# Fitting a minibinder to a gas vesicle protein

A tryptophan, with its broad indole ring, is the most distinctive residue of this site on a gas vesicle protein from Gammaproteobacteria. Its partner here is a 65-residue minibinder. All structures and binding effects described are computed predictions rather than measurements.

Target sequence: MNENNATLTEVVDIDSKDWFLQDLIEITNSGKMTFDITLTVGGFLVSGTLVGGKEYFDGFGEEFSFGLDGEAAEKVKSAFAKNGLMYTETHAPAVPPNYVHLKNARFFHTVGTPVPENRGVWWRGRVSEVVGFSLGALVADDE

Starting binder: VRFRPLSRERPEAIAEILRDPEKASGFTEKELAALAQAVIENAPDLERYLTPEQLRQVEEIRRRR

In silico complex, binder last:
């Protein structure tokens, strides 16, 4: 019983998530650094800047509230900013991170123009769905 | 489509954090090991960025994983 539980736990931990990516995410969640990064997810390349969860939700809230009246905009920003509080030093979880947050993310295929073409989006994904990564960014040939 | 590797701008910035005690003091030991590993895996001229002691520390931390 204990032997089987320990074996299953080790296999799941080893097979499901890249510990190196999780360590880099922890650094970004602490607010200390960001990294340009390119991920393989769902058969596509997603490239942008790896940022912490607080920065993601603050930035998403800013963008989502664009065009709203002042009071409504502040309510929307505040609501999304609350989601980012779990990534602060005081609220940091004890377990390794399960999510990747990218700023200015664009989707690249083997040929053609990235999507979006000009500027990226705020992107959030599950670490368990990242097949692989490289530090560095993809850019279009004319940039 | 071109790839802009970390080695253009960021390995030197990471190495400055690793060399400068004041900058390094803002990071935990685990975080410093991850930064050192990022330099190792993304910089072809590794020895310009890390001291032998830093490399040894990274290897010790990686063994614990």
């Amino acid at each position: 019983m204990n032997e089987n539980n320990a074996t299953l736990t080790e296999v799941v931990d080893i097979d499901s998530k890249d510990w190196f990516l999780q360590d880099l995410i922890e650094i970004t969640n602490s607010g200390k650094m960001t990294f340009d990064i390119t991920l393989t997810v769902g058969g596509f390349l997603v490239s942008g800047t790896l940022v912490g969860g607080k920065e993601y939700f603050d930035g998403f809230g800013e963008e989502f509230s664009f065009g709203l009246d002042g009071e409504a905009a502040e309510k929307v920003k505040s609501a999304f900013a609350k989601n980012g509080l779990m990534y602060t030093e005081t609220h940091a979880p004890a377990v390794p991170p399960n999510y990747v947050h990218l700023k200015n993310a664009r989707f690249f295929h083997t040929v053609g123009t990235p999507v979006p073409e000009n500027r990226g989006v705020w992107w959030r994904g599950r670490v368990s769905e990242v097949v692989g990564f490289s530090l560095g960014a993809l850019v279009a040939d004319d940039e | 489509v071109r790839f802009r590797p970390l080695s253009r701008e960021r390995p030197e910035a990471i190495a400055e954090i690793l060399r400068d005690p004041e900058k390094a003091s803002g990071f935990t030991e685990k975080e410093l090991a991850a930064l050192a590993q990022a330099v190792i895996e993304n910089a072809p001229d590794l020895e310009r960025y890390l001291t032998p002691e830093q490399l040894r520390q990274v290897e010790e931390i990686r063994r614990r994983r």

Each design is built on the current lead, initially the starting binder, and compared with it. Mutations carry forward only when a design takes the lead. Residues belong to the binder unless marked as the target's.

## The binder's helices and flanking loops

What does p.Arg10Glu + p.Ser25Ala do?

Result: The modelled interface is essentially unchanged. Reversing a charge in helix 1 and removing a loop hydroxyl leave the binder, like the starting one, without a reliable placement.

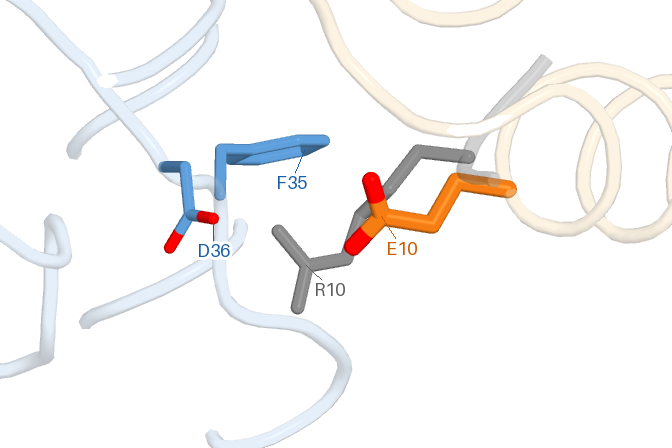
Mutation p.Arg10Glu is shown with target Phe35 and Asp36, the old side chain gray, the new orange and target residues blue. Throughout, dashed lines are the polar contacts of just the one model drawn; the text goes by what most predictions agree on, which may be fewer bonds.

How does p.Glu31Thr + p.Arg65Lys fare?

Result: The modelled interface deteriorates. Helix 2 loses a negative charge while the terminal side chain stays positive, but neither pose is dependable enough to explain the decline.

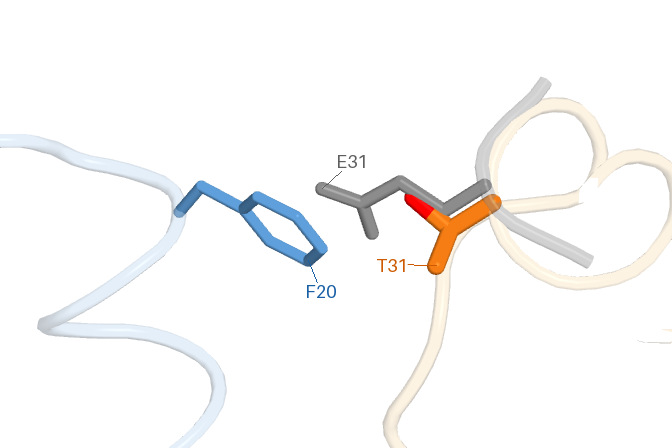
Mutation p.Glu31Thr appears with target Phe20, the old binder overlaid on the new pose.

What about p.Arg4Lys + p.Arg65Gln?

Result: Little changes in the modelled interface. One loop position keeps its charge, another loses it, and the placement remains uncertain.

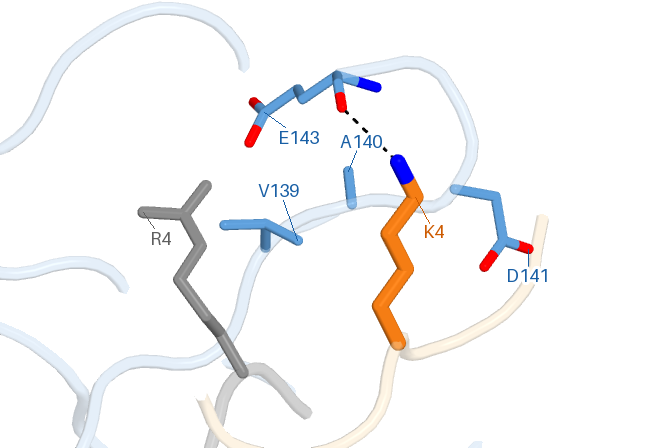
Mutation p.Arg4Lys appears with target Val139, Ala140, Asp141 and Glu143, the old binder overlaid on the new pose.

What happens with p.Glu31Gly alone?

Result: This design's modelled interface deteriorates. Glycine may destabilize helix 2, although both designs replacing Glu31 also lose its charge. No trustworthy contacts distinguish these explanations.

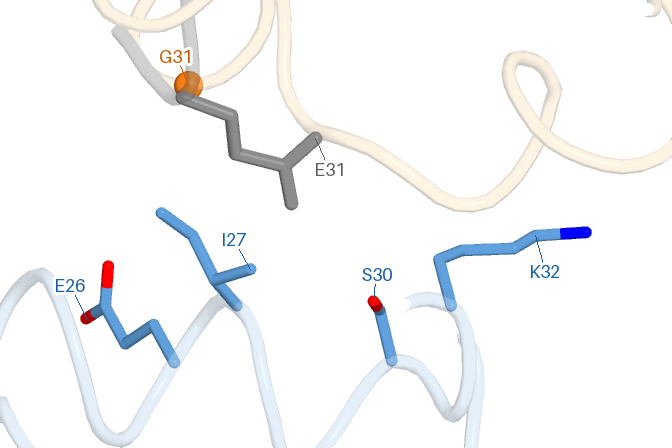
Mutation p.Glu31Gly is shown with target Glu26, Ile27, Ser30 and Lys32.

## The target's acidic tail and aromatic helix

What follows from p.Val1Arg + p.Gln37Leu?

Result: The modelled interface improves, making this the current lead. A credible pose emerges, with Arg1 resting against target Ala140 and forming a salt bridge to target Asp142. In helix 2, Leu37 meets target Trp19 and Phe20, whose rings plausibly suit leucine better than polar glutamine. Either mutation, or both, could be responsible.

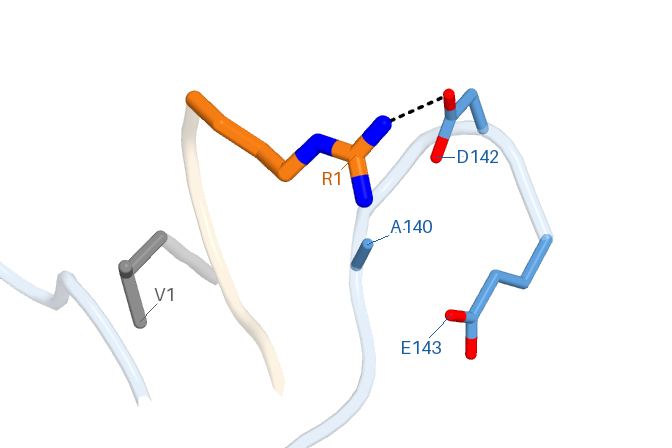
Mutation p.Val1Arg appears with target Ala140, Asp142 and Glu143, the old binder overlaid on the new pose.

How do the loop mutations p.Arg2Asn + p.Phe27Tyr compare?

Result: The modelled interface holds level. Asn2 loses arginine's salt bridge to target Asp141 but retains their backbone hydrogen bond. Tyr27 still touches target Lys32, while both it and Ile17 lose target Met33. The contacts do not explain why these losses cost so little.

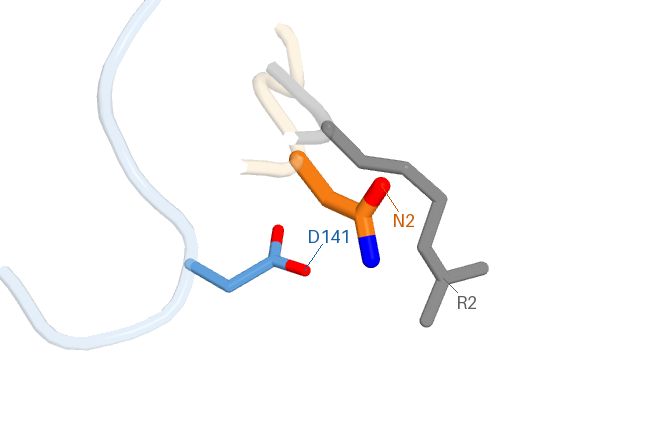
Mutation p.Arg2Asn is shown with target Asp141.

What is the effect of p.Ser7Gly?

Result: There is no appreciable change in the modelled interface. Ser7 has no consistent partner, so its hydroxyl seems dispensable. Gly7 just brushes target Gly136, and Pro5, in the same loop, gains contact with target Leu138.

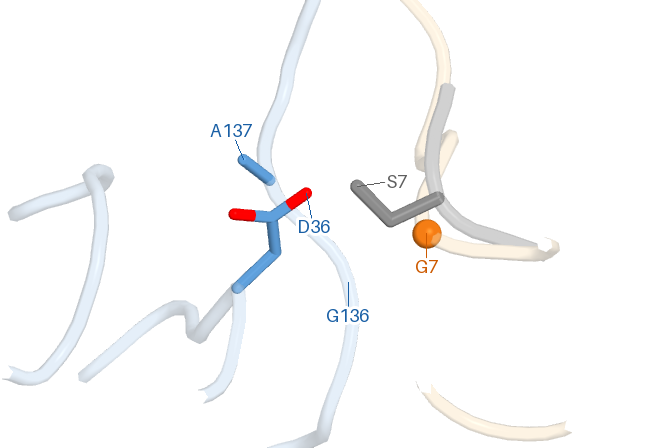
Mutation p.Ser7Gly is shown with target Asp36, Gly136 and Ala137.

How does p.Arg1Gln + p.Ile14Val turn out?

Result: The modelled interface deteriorates, and the pose becomes uncertain. Neutral glutamine cannot reproduce Arg1's salt bridge to target Asp142, while valine shortens the helix 1 side chain that lies against target Phe35. Either loss might matter.

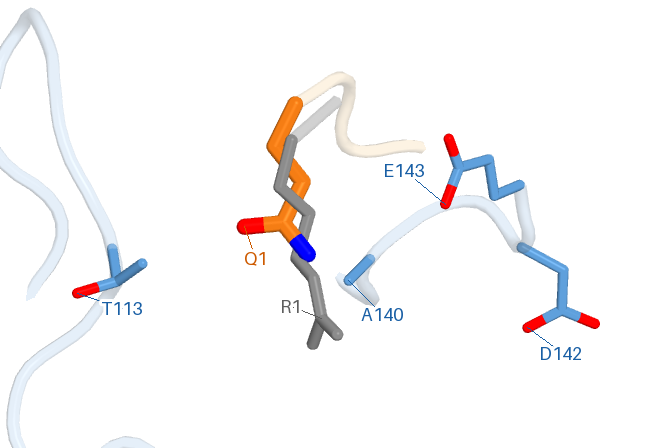
Mutation p.Arg1Gln is shown with target Thr113, Ala140, Asp142 and Glu143.

What comes of p.Ser7Val + p.Ile61Met?

Result: The modelled interface stays much the same. In helix 4, Met61 leans on target Trp19 as isoleucine does. Val7 gains contact with target Gly136, but Ala38 and Glu41 leave target Phe20, and Asn42 loses its hydrogen bond to target Leu135. Gains and losses may cancel.

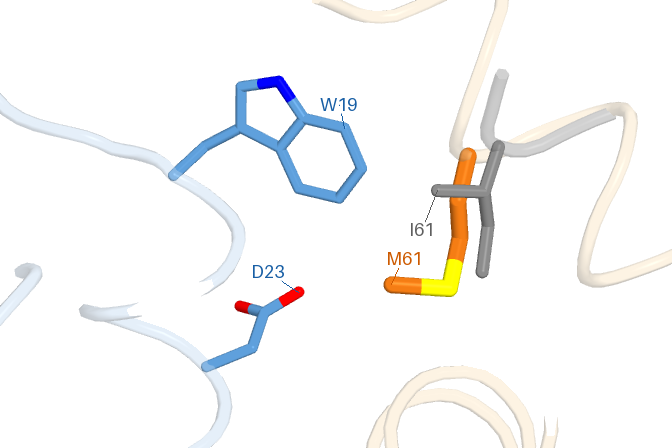
Mutation p.Ile61Met is shown with target Trp19 and Asp23.

And what of p.Ile61Tyr?

Result: The modelled interface improves, and this design takes the lead. Tyr61 keeps the contact with target Trp19 and adds packing and a hydrogen bond to target Asp23. A ring tipped with a hydroxyl probably serves this mixed surface better than isoleucine or methionine can. Elsewhere, Arg10 gains a salt bridge to target Asp36, while Ala38 and Glu41 lose their packing against target Phe20.

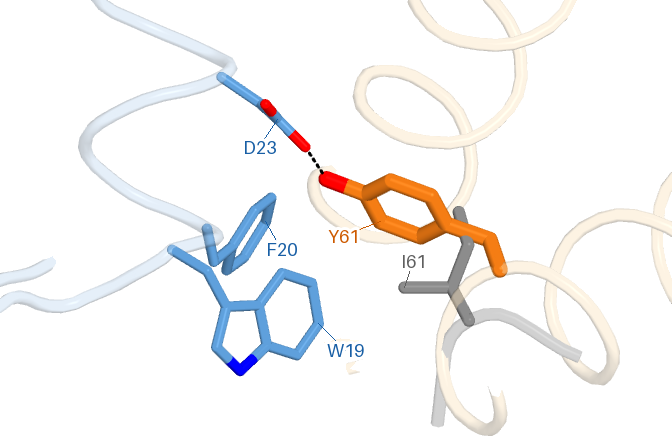
Mutation p.Ile61Tyr is shown with target Trp19, Phe20 and Asp23.

## Around the target's strands

What does p.Glu31Lys + p.Leu35Asp + p.Ala38Ile do in helix 2?

Result: The modelled interface deteriorates sharply, leaving no reliable pose. In the current lead, Glu31 forms a salt bridge with target Lys32, Leu35 nestles against target Ile27, Met33 and Phe35, and Ala38 grazes target Phe20 and Leu135. Repulsion from Lys31, burial of charged Asp35 and crowding by Ile38 are all plausible, but this design cannot separate them.

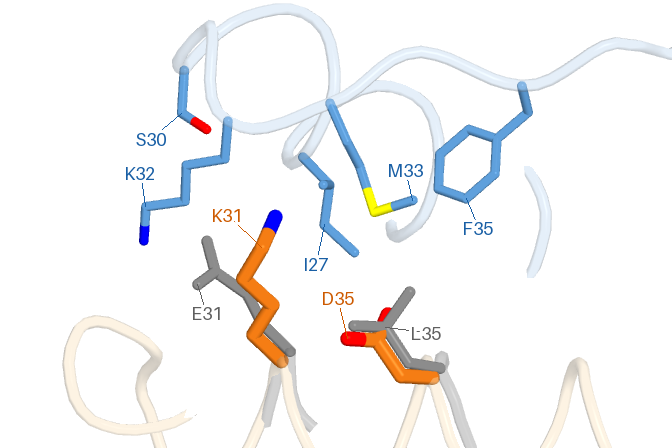
Mutations p.Glu31Lys + p.Leu35Asp, overlaid on the earlier pose, appear with target Ile27, Ser30, Lys32, Met33 and Phe35.

How does p.Ser7Thr + p.Thr28Asp fare?

Result: The modelled interface is about as before. Old and new loop residues alike only skim the surface, position 7 at target Leu135 and Gly136, and position 28 at target Lys32. The added negative charge makes no salt bridge.

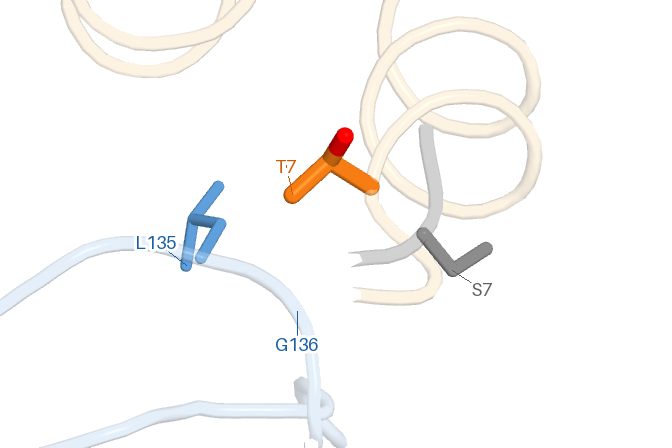
Mutation p.Ser7Thr is shown with target Leu135 and Gly136.

What happens with p.Arg10Gln + p.Asn42Ser?

Result: The modelled interface improves, and both mutations join the current lead. Gln10 trades arginine's salt bridge to target Asp36 for a hydrogen bond to the backbone of target Thr34 and packing against target Phe35. In helix 2, Ser42 still touches target Leu135 but lacks asparagine's hydrogen bond to its backbone. Glutamine's amide may suit the backbone beside this strand, although its contribution is not isolated.

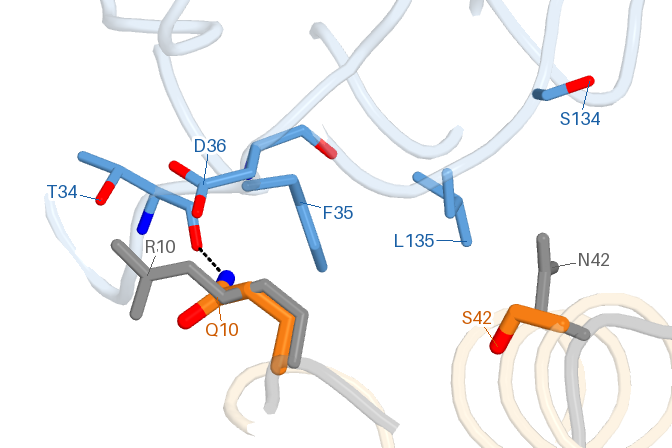
Mutations p.Arg10Gln + p.Asn42Ser are shown with target Thr34, Phe35, Asp36, Ser134 and Leu135.

## The target's loops

What is the effect of p.Phe27Trp + p.Glu41Gln?

Result: The modelled interface holds steady. Trp27 keeps phenylalanine's contacts with target Lys32 and Met33 and also reaches target Ile27. Position 41, previously unengaged, meets target Phe20. Ile14 gains target Met33 while Ile17 and Leu35 lose it, so packing may simply be redistributed.

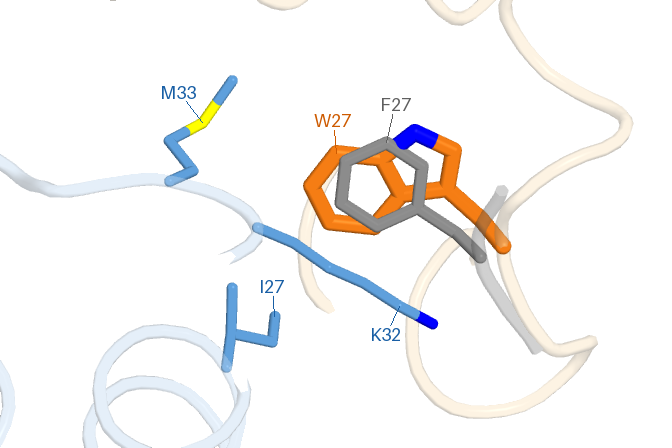
Mutation p.Phe27Trp is shown with target Ile27, Lys32 and Met33.

How does p.Ala13Glu + p.Ile14Phe + p.Phe27Trp compare?

Result: The modelled interface improves, giving a new lead. Glu13 reaches target Met33, where alanine has no lasting contact, and Phe14 spans target Met33 and Phe35, where isoleucine touches only the latter. Trp27 again adds target Ile27, while Leu35 loses target Ile27 and Met33. Since the previous Trp27 design brings no gain, fuller coverage by helix 1 is a likely explanation, though the three mutations may cooperate.

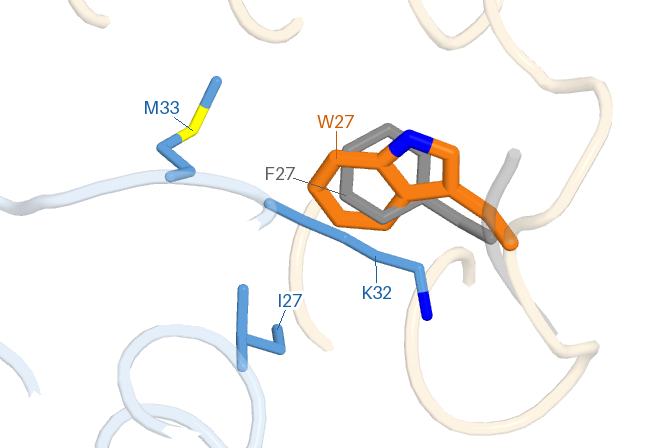
This design's p.Phe27Trp is shown with target Ile27, Lys32 and Met33.

What follows from p.Arg1Val?

Result: The modelled interface deteriorates. By now Arg1 only grazes target Val111, Gly112 and Pro114, so its earlier salt bridge cannot explain the outcome. Val1 settles against target Phe108 and Leu138 and makes a backbone hydrogen bond to target Asp141. However, the pose shifts, and Gln10 loses its packing against target Phe35 and Asp36, which may outweigh the local gains.

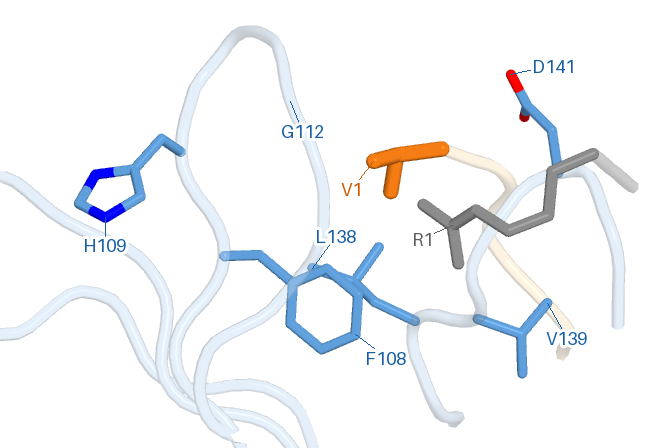
Mutation p.Arg1Val appears with target Phe108, Leu138, Val139 and Asp141, the old binder overlaid on the new pose.

What does p.Gly26Glu + p.Glu29Pro do?

Result: The modelled interface is effectively unchanged. Loop position 26 keeps its backbone hydrogen bond to target Lys32 with either residue, and position 29 in helix 2 has no regular partner before or after.

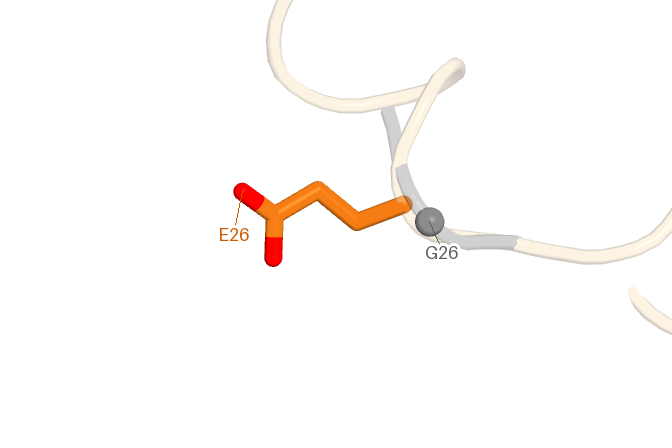
Mutation p.Gly26Glu is shown with no target residue near enough to draw.

## The whole interface

The best design is the lead established by p.Ala13Glu + p.Ile14Phe + p.Phe27Trp, which also carries Arg1, Gln10, Leu37, Ser42 and Tyr61. Its modelled interface improves greatly on the start and is confidently predicted.

Final binder: RRFRPLSREQPEEFAEILRDPEKASGWTEKELAALALAVIESAPDLERYLTPEQLRQVEEYRRRR

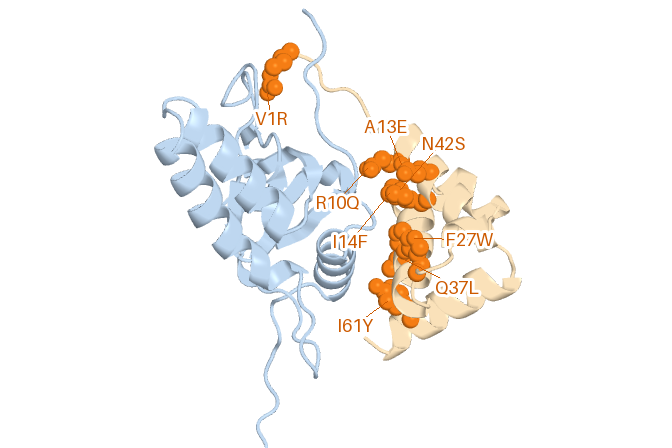
The final complex shows the target in pale blue and the binder in pale orange, with side chains that differ from the start as orange spheres.

The predictions favor covering two hydrophobic patches. Aromatic Phe14 and Trp27, with aliphatic Ile17 and Leu35, cover the one formed by target Ile27, Met33 and Phe35. Leu37 and Tyr61 cover target Phe20 and Trp19, and tyrosine, which also hydrogen-bonds to target Asp23, has the clearest individual support.

Around these patches, the models favor complementary polar groups: an amide at position 10 for the target backbone, an acid at 31 for target Lys32, and basic Lys30 and Arg65 near target Asp23. Position 7 tolerates several small residues. The predictions argue against replacing Glu31 or Arg1 and, less certainly, against placing a charge at 35 or shrinking the side chain at 14.